Biochemist: The target is a bacterial blue (type 1) copper domain-containing protein.

Target sequence: MTVRAGTTVTWTNHDEEPHTVAASDGSFHSPGMGTGATFSHLFPATGTFDYVCSIHPMMHGTVVVTS

Starting antibody Fv, numbered sequentially along each chain: VH: EVQLVQSGPEVKKPGASIKVSCRASGYTFTRHGITWVRQAPGQGLEWMGWINIFFGVTNSAQKFQGRVTMTTDTSTSTAYMEVRSLRSDDTAVYYCAREYWGSGSEDNEEYWGQGTLVTVSS VL: DIVMTQSPLSLPVTLGQPASISCRSSRGLKKFFDNIGLNWFQQRPGQSPRRLIHNVSNRASGVPDRFSGSGSRTDFTLKISRVEAEDVGVYYCMQSRYKSSTFGQGTKVEIK

Structural biologist: All the structures and binding outcomes here are predicted from modelled complexes, not measured.

Biochemist: How does the first trial, VH Glu99 to Pro, affect the bound state?

Structural biologist: It is predicted to destabilise it. Glu99, in CDR-H3, rests against target Met58. Proline may distort the loop, but the variant has no reliable pose to confirm that.

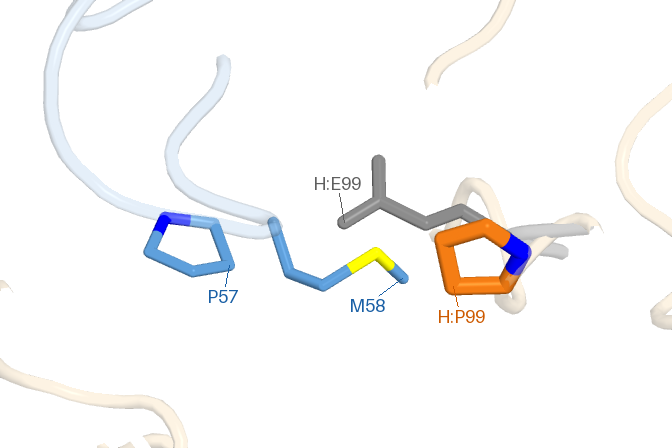
VH Glu99 to Pro, overlaid on the earlier pose by target Pro57 and Met58, with the old side chain gray, the new orange and target residues blue. Only one of the repeated predictions is pictured each time, with dashes for its possible hydrogen bonds; a bond that most other predictions lack is treated as absent in the text.

Biochemist: Is binding lower or higher after VH Phe54 to Tyr and Trp101 to Tyr, with VL Phe32 to Val and Arg97 to Tyr?

Structural biologist: Lower, by prediction, and the placement is uncertain. These changes remove VL Arg97's salt bridge to target Asp15 and shrink both VH Trp101, against target Val52 and His60, and VL Phe32, against target His19 and Met59. Any could contribute.

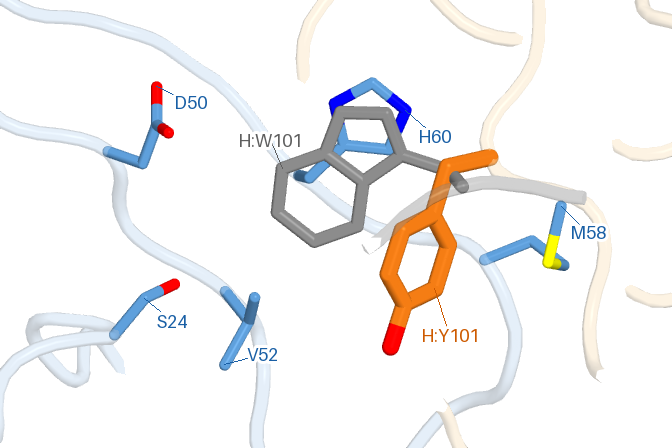
VH Trp101 to Tyr, overlaid on the earlier pose near target Asp50, Val52 and His60.

Biochemist: Tell me whether VH Tyr100 to Asp and Ser103 to Leu, with VL Phe33 to Tyr and Lys99 to Arg, affect binding.

Structural biologist: They seem to: predicted binding weakens, with no dependable pose. Aspartate puts a charge where VH Tyr100 meets target Met58, and VL Phe33 gains a hydroxyl in a largely nonpolar spot by target Val21, Tyr51 and Met59. Either might be costly.

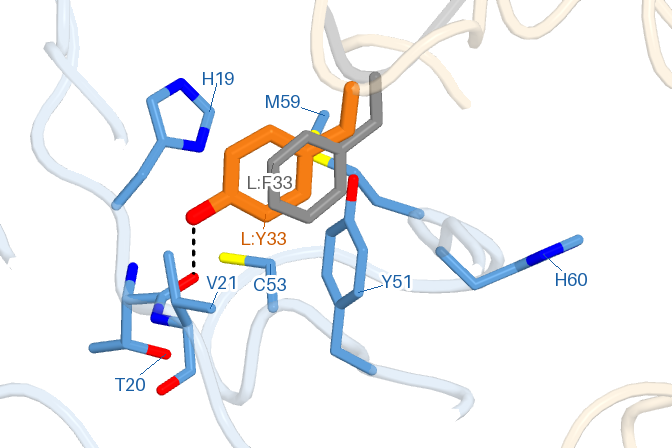
VL Phe33 to Tyr near target Val21, Tyr51 and Met59.

Biochemist: Say what VH Glu99 to Pro, Glu106 to Arg and Glu109 to Leu, with VL Ser101 to Pro, do to the interaction.

Structural biologist: They are expected to loosen it, and the pose is unresolved. VH Glu106 and Glu109 have no lasting contacts to lose, and VL Ser101 only grazes target Pro57. VH Pro99, unfavorable alone, is the natural suspect.

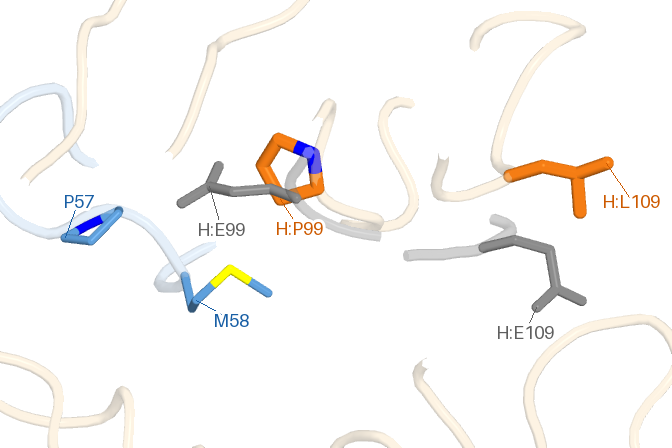
VH Glu99 to Pro and Glu109 to Leu, with target Pro57 and Met58.

Biochemist: How does VH Tyr100 to Trp fare against the working design, still our starting sequence?

Structural biologist: About equally in the models. The larger ring keeps target Met58 and reaches His60 without evident benefit, so Tyr100 stays.

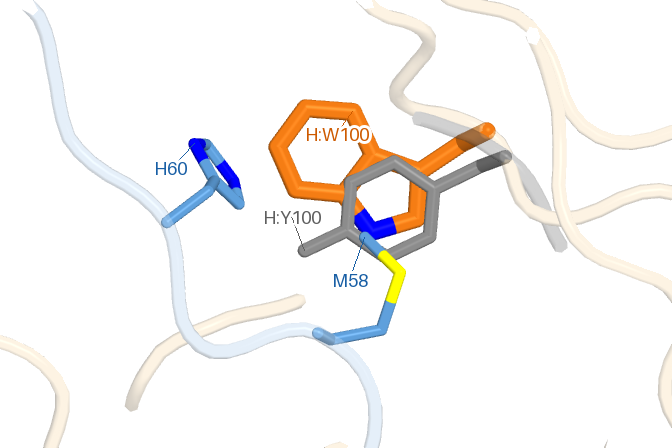
VH Tyr100 to Trp beside target Met58 and His60.

Biochemist: Do VH Ser103 to Tyr and Glu109 to Arg, with VL Phe33 to Met and Asp34 to Glu, sacrifice binding strength?

Structural biologist: No, predicted strength improves, and this becomes the working design. Like the serine, VH Tyr103 touches target Ser24, but it also covers Ala23 and hydrogen-bonds to its backbone. VH Gly104 and Asn52 gain hydrogen bonds to the backbone of target Ser24 and Ser54, respectively. Flexible VL Met33 keeps target Tyr51, Val52, Cys53 and Met59, though it loses Val21 and His60. The other two changes make no steady contact, and the credit can't be divided.

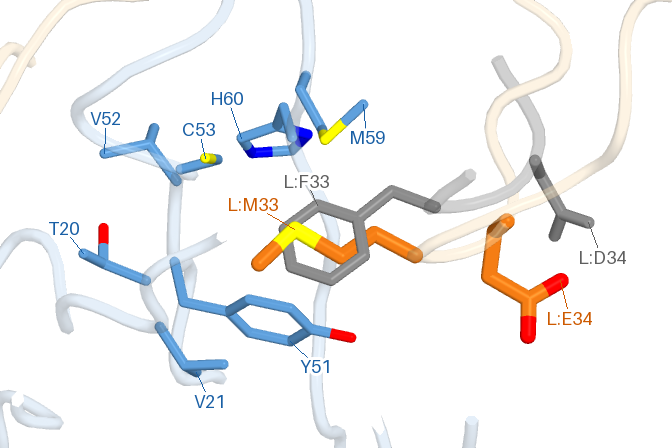
VL Phe33 to Met and Asp34 to Glu near target Tyr51, Val52, Cys53 and Met59.

Biochemist: What is the impact of VH Glu99 to Ile and Tyr103 to Ile on the bound state?

Structural biologist: It is strongly destabilised in the prediction, leaving no trustworthy pose. Isoleucine can't reproduce Tyr103's side-chain hydrogen bonding or flat surface by target Ala23. Glu99 only brushes target Pro57 and Met58, but might support its loop.

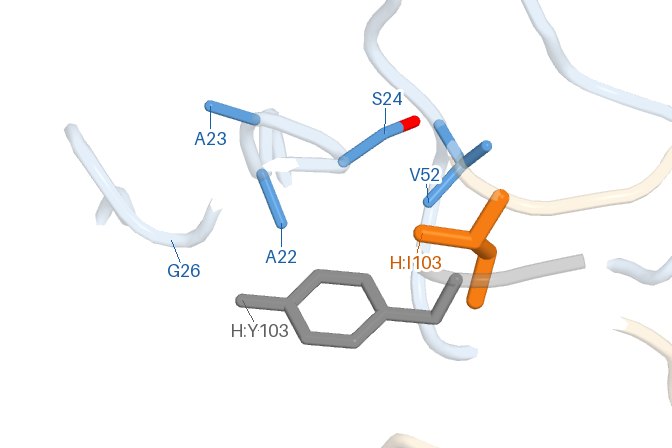
VH Tyr103 to Ile near target Ala23 and Ser24.

Biochemist: Is binding lower or higher after VH Val57 to Thr, Tyr100 to Phe and Gly104 to Asn, with VL Tyr98 to Gln?

Structural biologist: Lower, as computed. VH Phe100 and VL Gln98 keep their contacts with target Met58 and Glu17. VH Thr57 gains a hydrogen bond to target Ser54's backbone, while VH Asn52 loses its own. VH Asn104 touches target Asp25 but lacks glycine's backbone bond to Ser24, perhaps because that geometry needs glycine's flexibility.

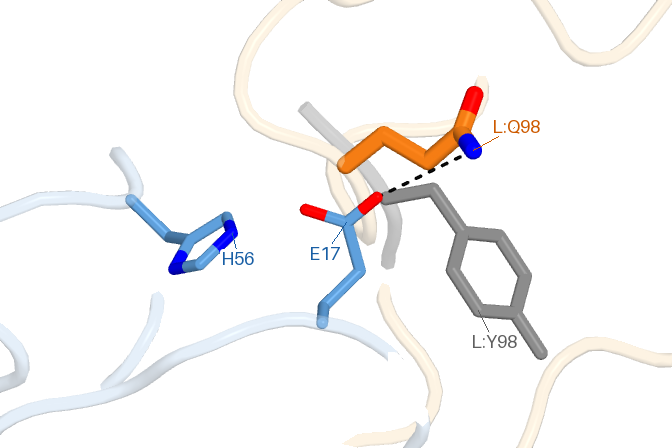
VL Tyr98 to Gln near target Glu17 and His56.

Biochemist: Do VH Trp50 to Gln, Trp101 to Gln and Gly104 to Asp, with VL Arg27 to Val, affect binding?

Structural biologist: They seem to: predicted binding weakens sharply, and no pose is convincing. VH Trp50 covers target Ile55, His56 and Pro57, and VH Trp101 covers target Met58 and His60. Polar glutamines probably can't replace those broad rings, though losing VH Gly104 may also matter.

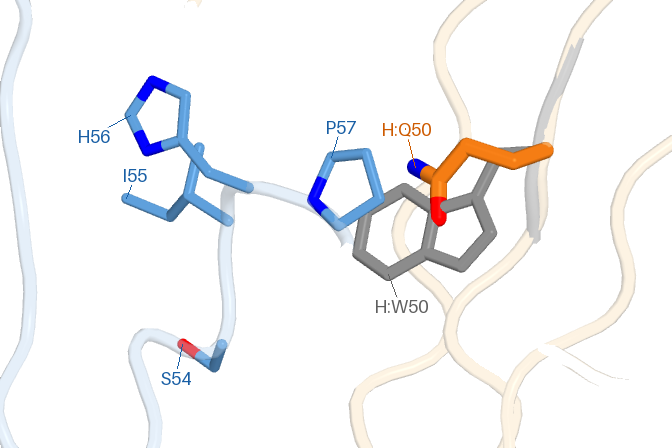
VH Trp50 to Gln, overlaid on the earlier pose by target Ile55, His56 and Pro57.

Biochemist: What do VH Gly102 to Phe and Gly104 to Met, with VL Asn35 to Val, do to the interaction?

Structural biologist: They loosen it in the models. VH Phe102 reaches target His60 and VL Val35 meets target Met59, but hydrogen bonds to the target backbone disappear: VH Gly104's to Ser24, VH Tyr103's to Ala23 and VL Asn35's to His60. The added packing apparently doesn't compensate.

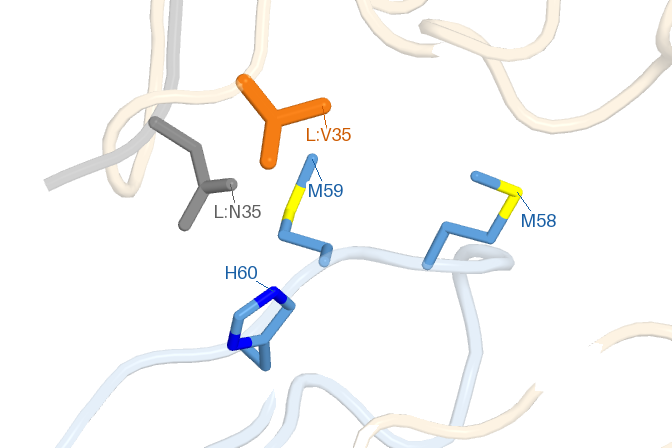
VL Asn35 to Val near target Met58, Met59 and His60.

Biochemist: How does a variant with VL Asn35 to Thr, Ser96 to Asp, Tyr98 to Leu and Ser101 to Thr fare?

Structural biologist: Worse than the working design, by prediction. VL Thr35 keeps the bond to target His60's backbone, but VL Asp96 sets a charge against nonpolar target Met58, and VL Leu98 scarcely reaches target Glu17. VH Trp50 and Asn59 also lose contacts with target His56 and Ile55, so no single cause stands out.

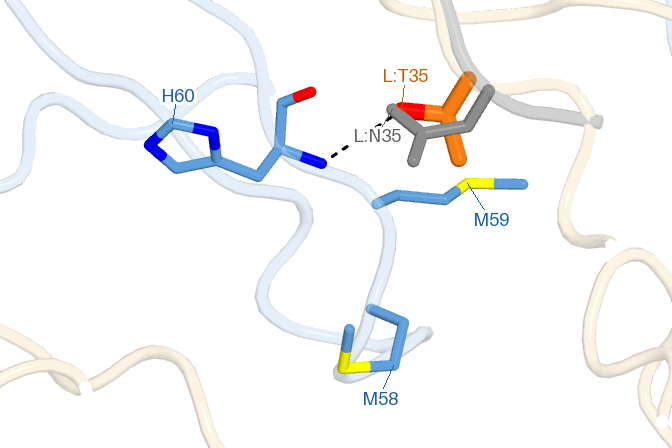
VL Asn35 to Thr near target Met58, Met59 and His60.

Biochemist: Does VH Val57 to Tyr sacrifice binding strength?

Structural biologist: No, computed strength improves, so we keep it. In CDR-H2, valine only skims target Ser54 and Ile55, whereas tyrosine lies against Ile55. Covering that hydrophobic side chain seems to outweigh losing VH Asn59's hydrogen bond to its backbone.

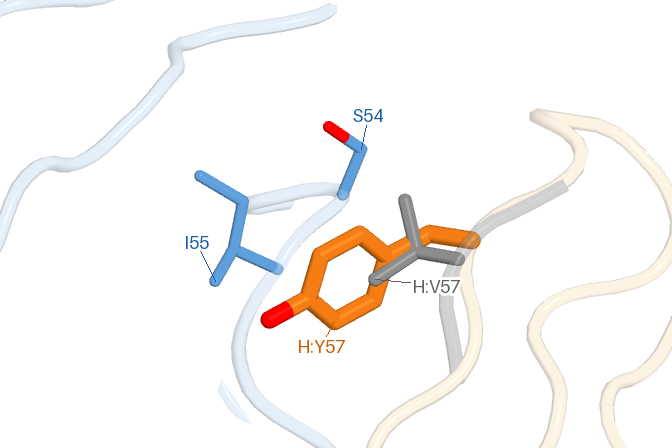
VH Val57 to Tyr beside target Ser54 and Ile55.

Biochemist: How would you characterise the impact of VH Asn59 to Met and VL Ser101 to Pro on the bound state?

Structural biologist: It is predicted to be stabilised, and both join the working design. VH Asn59 no longer has a steady partner, while methionine reaches target His56 and Pro57. VL Pro101 also settles against Pro57, plausibly extending the nonpolar cover over this loop. VH Glu99 gains a hydrogen bond to target Met58's backbone, while VH Tyr103 loses its bond to target Ala23 and picks up Val52.

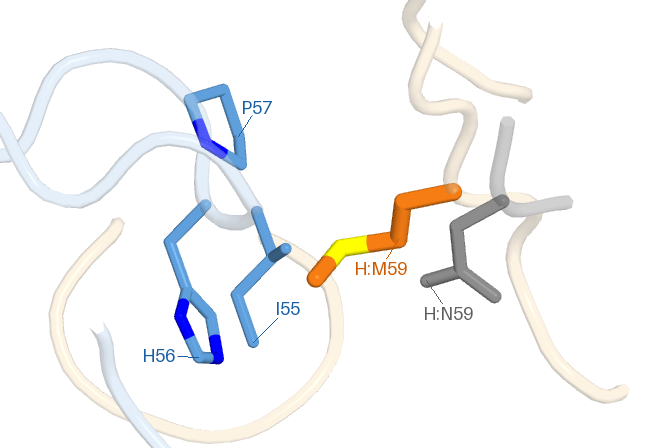
VH Asn59 to Met near target Ile55, His56 and Pro57.

Biochemist: Is binding lower or higher after VH Tyr100 to Met?

Structural biologist: Neither; the prediction is essentially the same. Tyrosine's hydrogen bond and packing with target His60 give way to packing on Met58. The position seems to tolerate various large, uncharged side chains. Tyr100 stays.

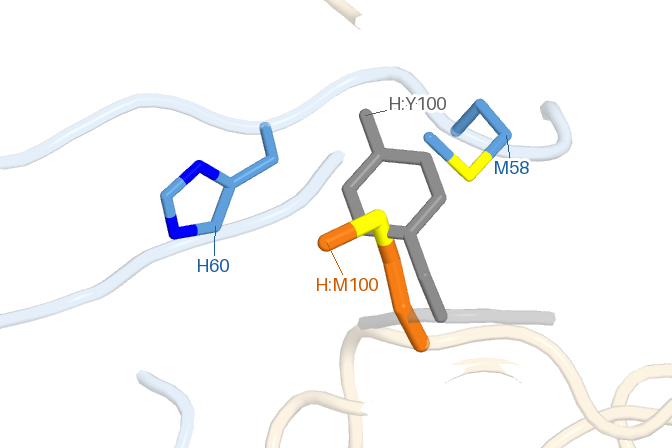
VH Tyr100 to Met beside target Met58 and His60.

Biochemist: Tell me whether VH Trp101 to Phe and Glu106 to Asp, with VL Tyr98 to Ile, affect binding.

Structural biologist: They seem to: predicted binding improves, and all three carry forward. VH Phe101 keeps target His60 and trades Asp50 for Met58, a more natural partner for a nonpolar ring. VH Phe54 gains target Asp25 and Gly26, and VL His54 regains target Met58. VH Asp106 and VL Ile98 make little or no contact, though indirect effects remain possible.

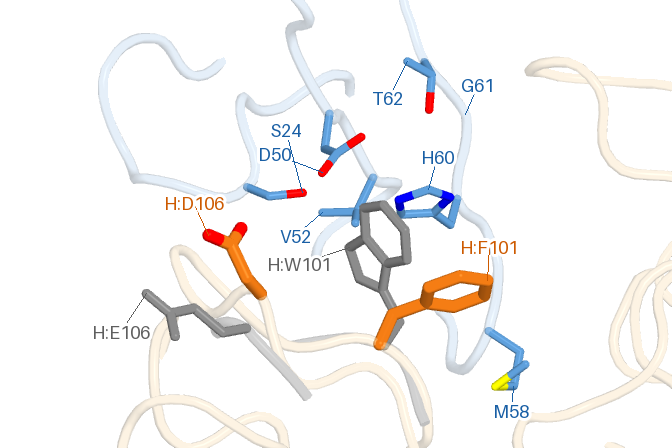
VH Trp101 to Phe and Glu106 to Asp near target Asp50, Met58 and His60.

Biochemist: Say what VL Asn35 to Asp and Pro101 to Ala do to the interaction.

Structural biologist: They are predicted to loosen it greatly. VL Asn35 only grazes target Met58 and His60, whereas aspartate presses a charge against Met59. VL Ala101 loses target Pro57, as does VH Met59. Both effects could hurt, despite a new salt bridge from VL Arg27 to target Glu16.

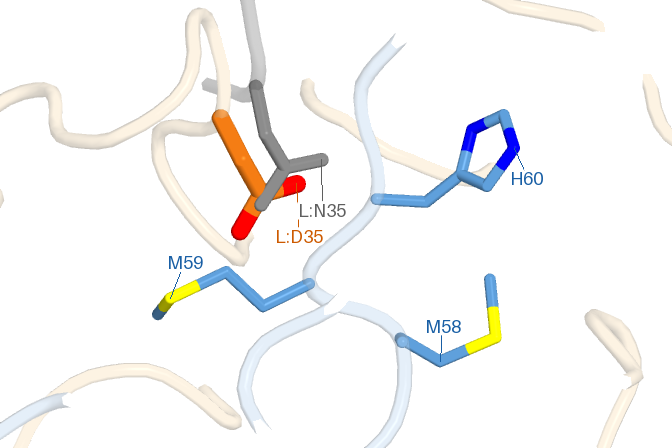
VL Asn35 to Asp near target Met58, Met59 and His60.

Biochemist: Which design is best overall?

Structural biologist: The working design, predicted to bind far better than the start, with a confidently modelled interface. It has gained VH Tyr57, Met59, Phe101, Tyr103, Asp106 and Arg109, and VL Met33, Glu34, Ile98 and Pro101.

Its sequence: VH: EVQLVQSGPEVKKPGASIKVSCRASGYTFTRHGITWVRQAPGQGLEWMGWINIFFGYTMSAQKFQGRVTMTTDTSTSTAYMEVRSLRSDDTAVYYCAREYFGYGSDDNREYWGQGTLVTVSS VL: DIVMTQSPLSLPVTLGQPASISCRSSRGLKKFMENIGLNWFQQRPGQSPRRLIHNVSNRASGVPDRFSGSGSRTDFTLKISRVEAEDVGVYYCMQSRIKSPTFGQGTKVEIK

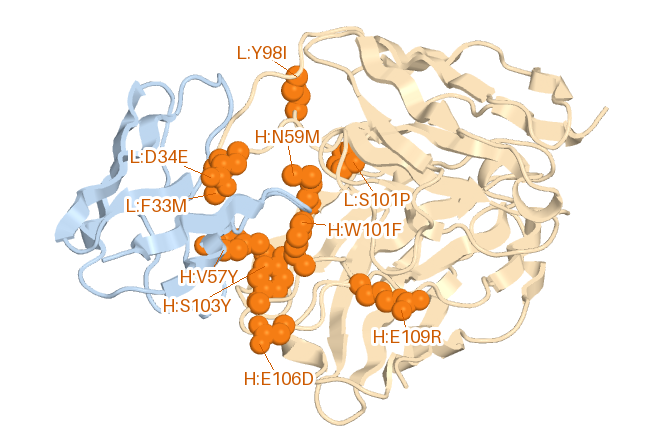
The final complex, target pale blue and binder pale orange, with side chains that differ from the start as orange spheres.

Biochemist: What does this target want from a binder?

Structural biologist: The predictions favor aromatic and nonpolar cover over the target's Ile55 to His60 stretch. VH Trp50, Tyr57 and Met59 and VL Pro101 surround its first half; VH Tyr100 and Phe101 and VL Phe32 and Met33 cover the second. VH Phe54, Phe55 and Tyr103 lay rings against the neighbouring surface.

They also favor keeping hydrogen bonds to the target backbone, from VH Asn52 to Ser54, VH Glu99 to Met58 and VH Gly104 to Ser24, along with VL Arg97's salt bridge to target Asp15.

They disfavor proline at VH 99. Less certainly, since these changes come in groups, they argue against replacing VH Gly104, swapping the central rings for polar side chains, or introducing aspartate against target Met58 or Met59.